Substitutions in a minibinder against human BANP

The starting design was a helical minibinder of 79 residues that sat against a helix of its target, human Protein BANP.

Target sequence: GNSEEDYPNGTWLGDENNPEMRVRCAIIPSDMLHISTNCRTAEKMALTLLDYLFHREVQAVSNLSGQGKHGKKQLDPLTIYGIRCHLFYKFGITESDWYRIKQSIDSKCRTAWRRKQRGQSLAVKSFSRRTPNSSSYCPSE

Starting design: QEPEFSEEEFLRRLARLARRNPRFRRELKENLNILGYPGFDPDKPASEEEVERIYRLIIRRRVSSHFQRLIRRMEREEQ

This is the structural model for those sequences.
């Protein structure tokens, strides 16, 4: 995994006492304490970690495999391994659990892609069309 | 929205739980691992010196609200 030199103010995904089952990440301790308190299931924790570890724009152009119709990029495999290590450490997830969680991660990335498509469409419509009572603009975030 | 502990109150409540409550010490150990605090032993009462070190770490890392909530929860569960 990554080292503390890469993220001196970060935390460990996984078991910090097991170098083979940990990955250093940029999530700061206060955020990790929040995640630990508020994520009571492995799936919720996985999706929350995904948001901290991958910017929305990265999610929108990525998936787990890096394959598919739209030229998707692979989510960084070391970071995804870190998420798996963390869920195993905190919840004892099984292979079956991880399979379902991977599907949730890919689905979340597809949702981000759809929002980006709608945002681009809305921006083009707003720019190229003038109307006295236009719909409200909703910036993504 | 609960009021924040004063420094004196924080130290007093932290010290009492860290000395007397094994469940609190186990919870404290998990949280301290996240903060990178080495060598906390949840199987024995914490010394006054260790409690002071932990408090200073909590303040330096700006996570006092998290630990105040933990303390209040443990105190409720003792009842």
């Amino acid at each position: 995994g990554n080292s503390e030199e890469d993220y001196p103010n970060g935390t460990w995904l996984g078991d910090e006492n097991n170098p083979e089952m940990r990955v250093r990440c940029a999530i700061i301790p206060s955020d990790m304490l929040h995640i630990s308190t508020n994520c009571r299931t492995a799936e919720k924790m996985a999706l929350t970690l995904l948001d901290y570890l991958f910017h929305r724009e990265v999610q929108a152009v990525s998936n787990l495999s890096g394959q598919g119709k739209h030229g998707k990029k692979q989510l960084d495999p070391l970071t995804i391994y870190g998420i798996r290590c963390h869920l195993f450490y905190k919840f004892g997830i099984t292979e079956s659990d991880w399979y379902r969680i991977k599907q949730s991660i890919d689905s979340k990335c597809r949702t981000a892609w759809r929002r980006k498509q709608r945002g681009q469409s809305l921006a083009v419509k707003s720019f190229s069309r003038r109307t006295p009572n236009s719909s409200s603009y909703c910036p993504s975030e | 929205q609960e009021p924040e502990f004063s420094e004196e109150e924080f130290l007093r409540r932290l010290a009492r739980l860290a000395r007397r409550n094994p469940r609190f010490r186990r919870e404290l150990k998990e949280n301290l691992n996240i903060l990178g605090y080495p060598g906390f032993d949840p199987d024995k009462p914490a010394s006054e010196e260790e409690v002071e070190r932990i408090y200073r770490l909590i303040i330096r890392r700006r996570v006092s609200s998290h630990f105040q909530r933990l303390i209040r929860r443990m105190e409720r569960e003792e009842q």

The binder's second and fourth helices made the contact. From helix 2, Asn31 rested on target Leu33, and Ile34 lay across target Pro29, Met32 and Leu33. From helix 4, Val63 met target Ser30 and Leu33, and His66 also leaned on Leu33. All structures here were generated by a model, and all effects on binding were predicted from them, not measured. Each step was built on the current lead, initially the starting design, and compared with it.

Step 1. The N31A and I34H variant was predicted to bind the target better. Binder Ala31 only grazed target Leu33 and Thr37. Binder His34 kept the isoleucine's contact with Leu33 but exchanged Pro29 and Met32 for Ser36 and Thr37, and hydrogen-bonded to the Ser36 backbone. The pose shifted, bringing binder Leu35 onto target Leu33, and binder Arg62 and Val63 onto target Pro29. A smaller side chain at 31 and a ring able to hydrogen-bond at 34 may have allowed this seating, though their effects were not separated. Both substitutions were carried forward.

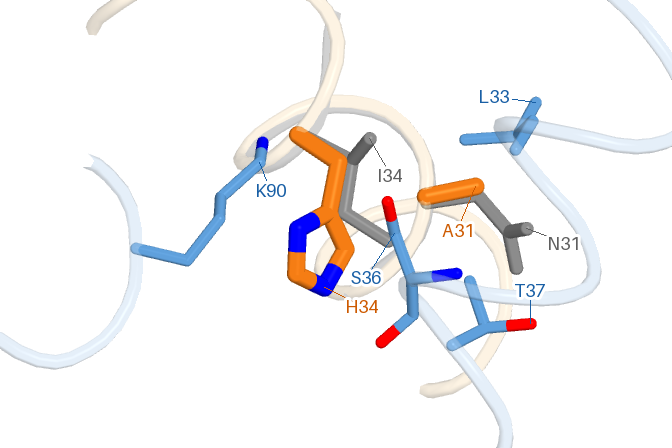
I34H and N31A near target Leu33, Ser36 and Thr37, with the old binder laid onto the new pose, old side chains in gray, new ones in orange and target residues in blue. Dashes in these pictures mark polar contacts in a single prediction; some don't hold up in repeat predictions, and the text doesn't count them.

Step 2. With L35I and H66Q, affinity for the target was expected to decrease sharply. Binder Leu35 and His66 had both rested on target Leu33, and the variant could not be placed reliably. Isoleucine branches closer to the backbone than leucine, and glutamine lacks histidine's flat ring, so either could have spoiled the fit around Leu33. Neither was kept.

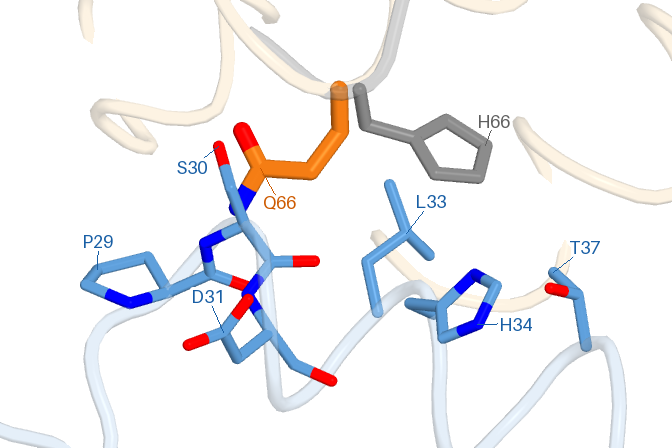
H66Q laid onto the earlier pose, near target Ser30, Leu33, His34 and Thr37.

Step 3. Judged against the current lead, the E30Y and R62Y variant's predicted hold on the target was far looser. Binder Glu30 had brushed target Thr37, while Arg62, in a binder loop, lay on target Pro29 and near the like charge of target Arg24. The variant had no dependable pose. Tyrosine should have removed that repulsion, but any benefit was apparently outweighed, perhaps because one or both rigid rings fitted poorly. The pair was dropped.

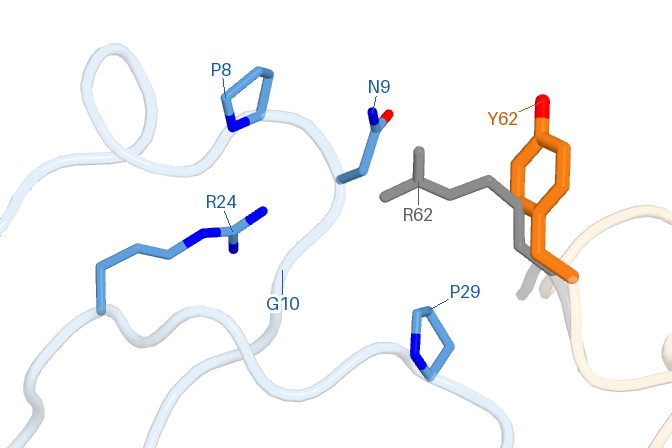
R62Y with target Pro8, Asn9, Gly10, Arg24 and Pro29.

Step 4. The computed outcome of R62L and F67T for engagement of the target was a large loss. In the current lead, binder Arg62 contacted target Pro29 and binder Phe67 contacted target Leu33; where their replacements would sit was uncertain. Threonine offers much less nonpolar surface than phenylalanine and suits helices less well, which may have uncovered Leu33. Losing the arginine could also have mattered. The current lead stood.

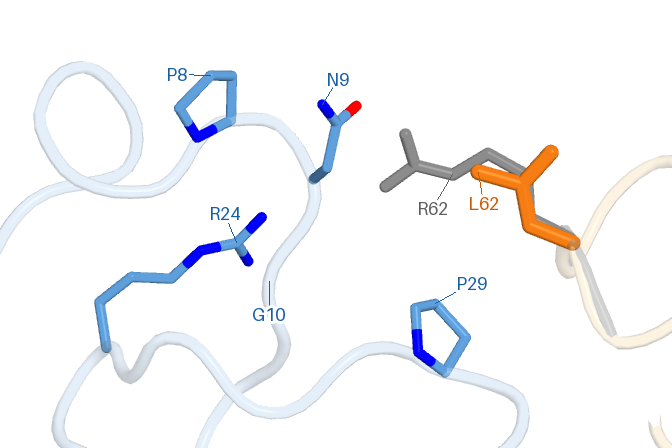
R62L laid onto the earlier pose, with target Asn9, Arg24 and Pro29.

Step 5. V63A was annotated as a much worse binder in prediction. Binder Val63 had spanned target Pro29 and Leu33, and with alanine the model found no trustworthy arrangement. This single substitution tied the loss to position 63. The two methyl groups removed probably filled space between those nonpolar target side chains. Valine was retained.

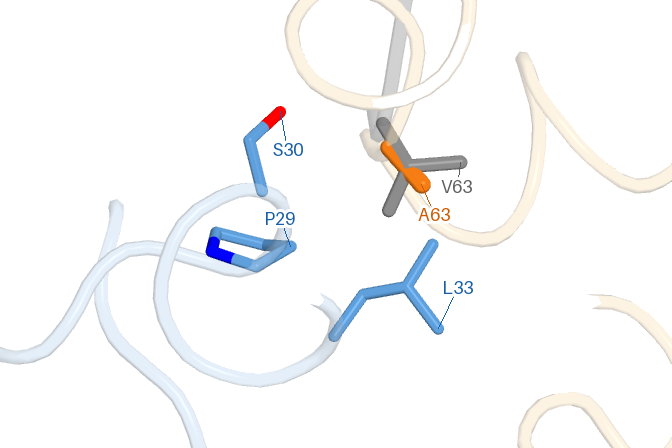
V63A beside target Pro29, Ser30 and Leu33.

Step 6. Modelled binding after L35I and S64V was much weaker. Binder Leu35 had pressed on target Leu33, and binder Ser64 had only just reached target Ser30. No new contacts could be assigned with confidence. Both substitutions put β-branched side chains into helices, where they are conformationally restricted. This second loss involving L35I suggested that leucine's shape mattered, although isoleucine was never tried alone. Both were discarded.

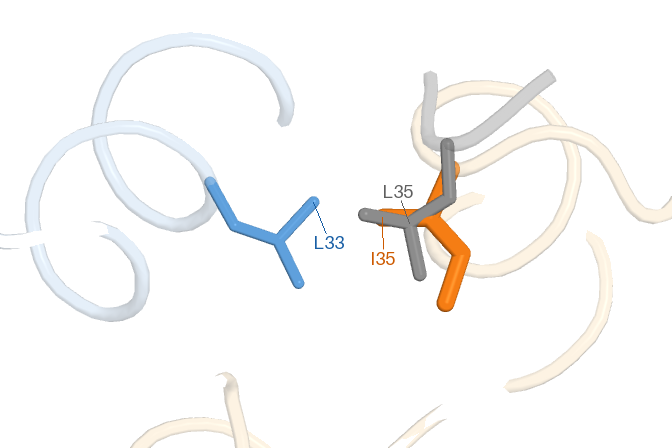
L35I next to target Leu33.

Step 7. The S65K and H66F variant was predicted to bind the target better. Binder Ser65 had skimmed target Ser30, and binder His66 had rested on Leu33. Now Lys65 and Phe66 each made a backbone hydrogen bond to Ser30, and Phe66 lay along target Ser30, Leu33, His34 and Thr37. The binder's own His34 lost its hydrogen bond to target Ser36. A larger, nonpolar ring covering successive turns of the target helix plausibly repaid that loss, but Lys65 may have contributed too. The variant became the current lead.

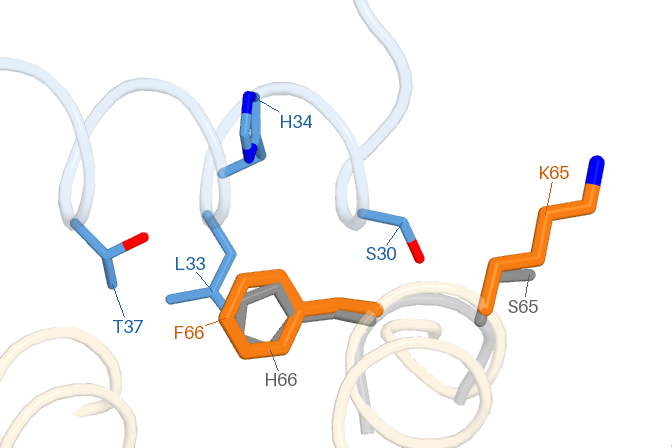
H66F and S65K with target Ser30, Leu33, His34 and Thr37.

Step 8. With L35G, affinity was expected to fall steeply. Glycine removed the side chain that binder Leu35 had set against target Leu33, and the binder's position became uncertain. Lost hydrophobic contact was a likely cause, and glycine's flexibility may also have loosened helix 2. Leucine stayed.

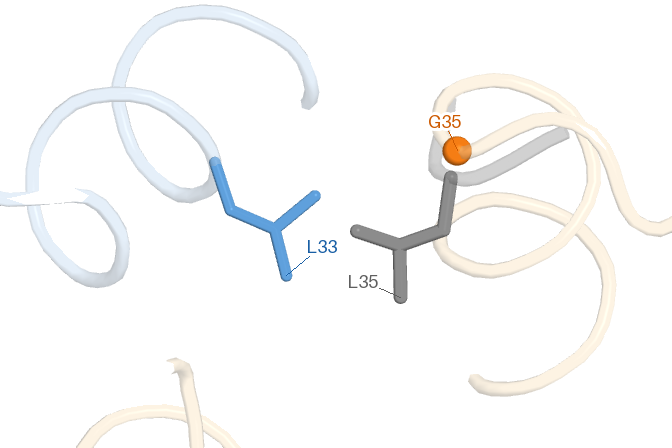
L35G laid onto the earlier pose, beside target Leu33.

Step 9. Against the current lead, the A31K variant's modelled hold on the target was far looser. Binder Ala31 had lightly touched target Leu33 and Thr37. Lys31 made fuller contact with Thr37, while binder Phe66 lost its own contact with that residue. The long lysine may have crowded the ring away, so that a local gain cost more elsewhere. Alanine was kept.

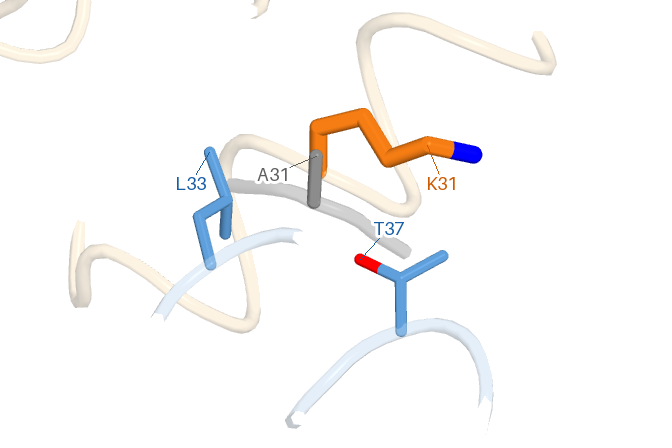
A31K with target Leu33 and Thr37.

Step 10. The predicted outcome of S64T for engagement of the target was essentially no change. Binder Ser64 and its replacement both made only glancing contact with target Ser30. The added methyl group seemed to find little to do at this edge of the interface, and the current lead kept serine.

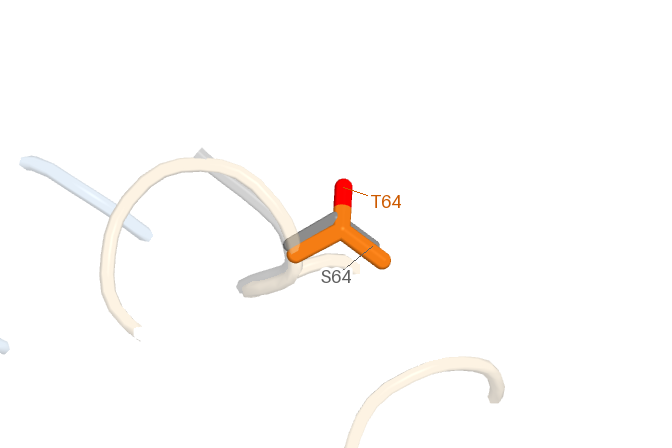
S64T, with no target residue close enough to be drawn.

Step 11. The pair R62Y and K65Y was noted as giving a much worse predicted binder. Binder Arg62 had hydrogen-bonded to target Asn9 and leaned on Pro29, and binder Lys65 had made its backbone hydrogen bond to target Ser30. No reliable complex emerged for the variant. Two flexible, positive side chains had become bulky rings, and either might have disturbed those contacts. R62Y had also featured in step 3, but again had a partner. Neither substitution was adopted.

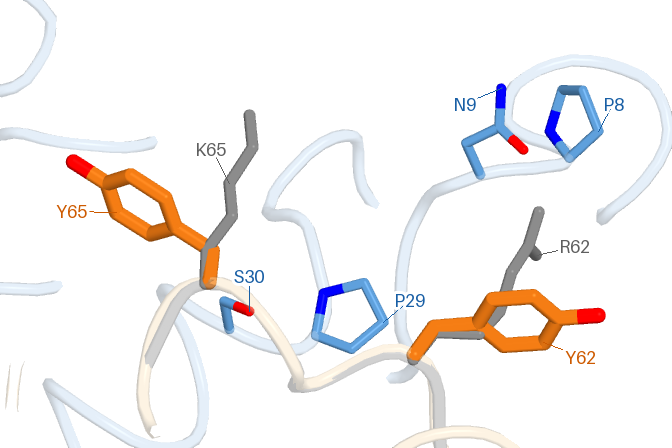
R62Y and K65Y laid onto the earlier pose, with target Pro8, Asn9, Pro29 and Ser30.

Step 12. Computed binding after F67K was much weaker. Binder Phe67 had lain against target Leu33, and the lysine variant could not be seated with any certainty. A charged amine is costly to bury against leucine, so the position appeared to need a nonpolar face, consistent with the loss involving threonine in step 4. Phenylalanine remained.

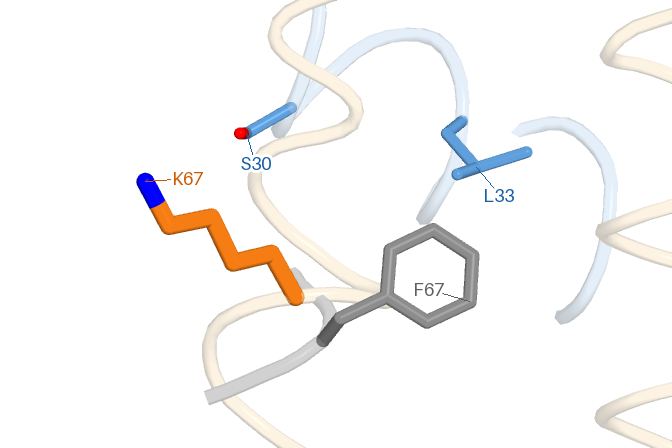
F67K laid onto the earlier pose, near target Ser30 and Leu33.

Step 13. The F66Q and R69A variant was predicted to bind the target far worse. Binder Phe66 had stretched along the target helix from Ser30 to Thr37, whereas binder Arg69 had only brushed Ser30 and Asp31. The variant's placement was unresolved. Loss of the ring seemed the likelier cause, though alanine also removed a positive charge near the acidic target Asp31. The current lead was unchanged.

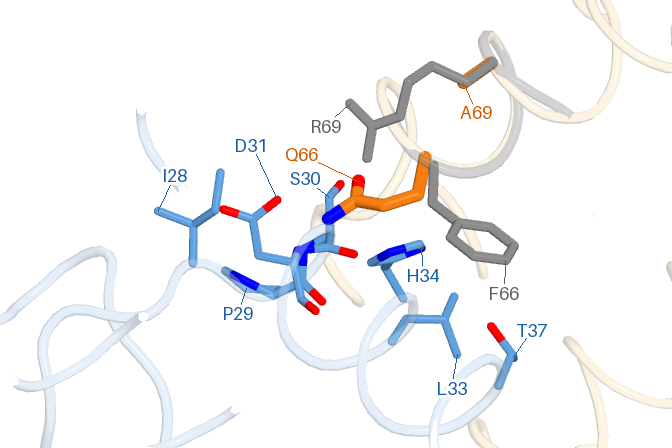
F66Q and R69A laid onto the earlier pose, with target Ser30, Asp31, Leu33, His34 and Thr37.

Step 14. With R61K, affinity for the target was expected to increase. Arg61, in binder helix 3, had scarcely reached target Pro29, and Lys61 did the same while keeping the positive charge. Elsewhere, binder Ala31 settled against target Leu33. A small adjustment in seating may have helped, but the contacts at position 61 did not explain the gain. The substitution was carried forward.

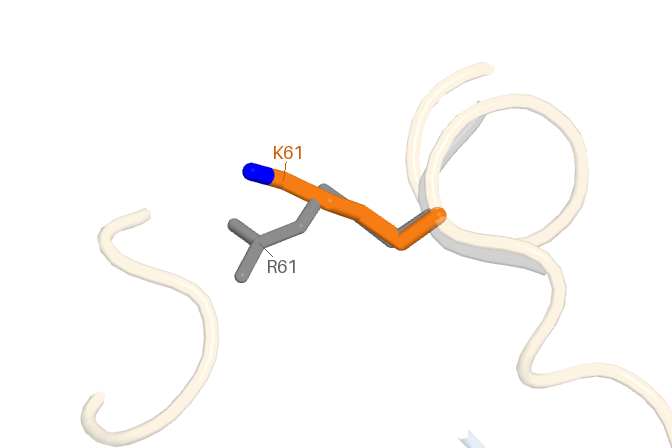
R61K, with no target residue near enough to appear.

Step 15. Judged against the current lead, the A31S and F67H variant's computed hold was far looser. Binder Ala31 and Phe67 had both touched target Leu33, and the variant gave no credible pose. Each substitution roughly preserved size while adding polarity, which suggested that Leu33 needed nonpolar neighbours as well as a fit in shape. Their shares of the loss were unknown, and both were set aside.

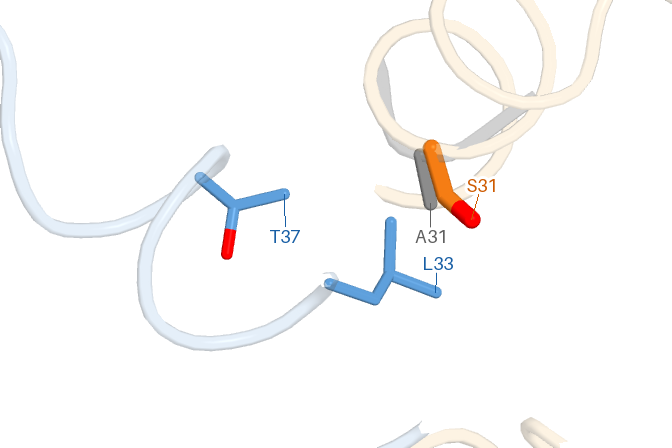
A31S laid onto the earlier pose, with target Leu33 and Thr37.

Step 16. Predicted binding after R62Y and V63M was much weaker. Binder Arg62 had rested on target Pro29, and binder Val63 on Pro29, Ser30 and Leu33; the new contacts could not be established. Methionine may have been too long where alanine had been too short, but R62Y, which appeared only in poorly faring variants, could equally have been responsible. Neither was kept.

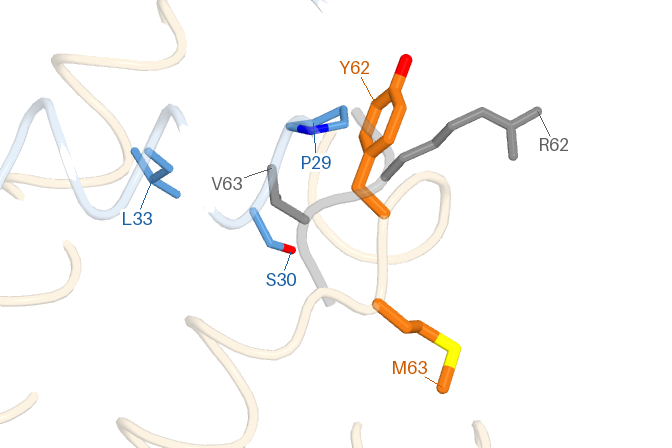
R62Y and V63M laid onto the earlier pose, with target Pro29, Ser30 and Leu33.

The best design overall came from step 14 and carried N31A, I34H, R61K, S65K and H66F. It was predicted to bind far better than the starting design, and its interface was modelled with confidence.

Final design: QEPEFSEEEFLRRLARLARRNPRFRRELKEALNHLGYPGFDPDKPASEEEVERIYRLIIRKRVSKFFQRLIRRMEREEQ

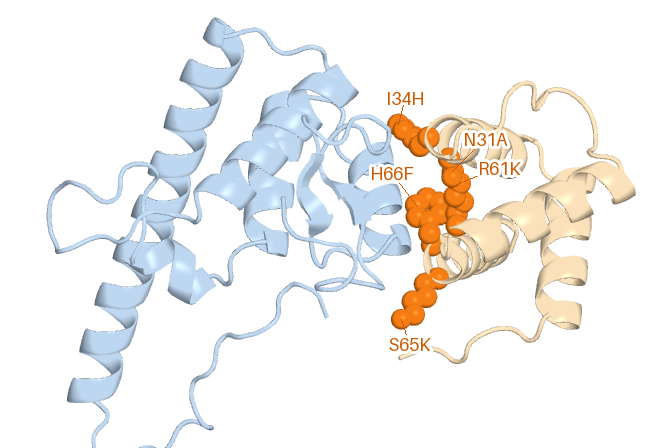
The whole final complex, with the target in pale blue, the binder in pale orange and side chains that differ from the start as orange spheres.

The predictions favored a binder that surrounded target Leu33 with mostly nonpolar side chains from two helices. Single substitutions supported leucine at binder position 35, valine at 63, phenylalanine at 67 and a small alanine at 31. Phenylalanine at 66, lying along the target helix, was favored together with lysine at 65, and both made backbone hydrogen bonds to target Ser30. Histidine at binder position 34, introduced alongside Ala31, covered target Leu33 and Ser36.

At the rim, the favored design kept charged residues. Binder Glu30 formed a salt bridge with target Arg40, and binder Arg62 lay on target Pro29, though neither was changed alone. Lysine was preferred to arginine at binder position 61, while 64 accepted serine or threonine. The predictions argued against trimming binder positions 35 or 63 and against lysine at 31 or 67. Less directly, the paired substitutions warned against replacing Arg62, putting isoleucine at 35, or making 31, 66 or 67 more polar.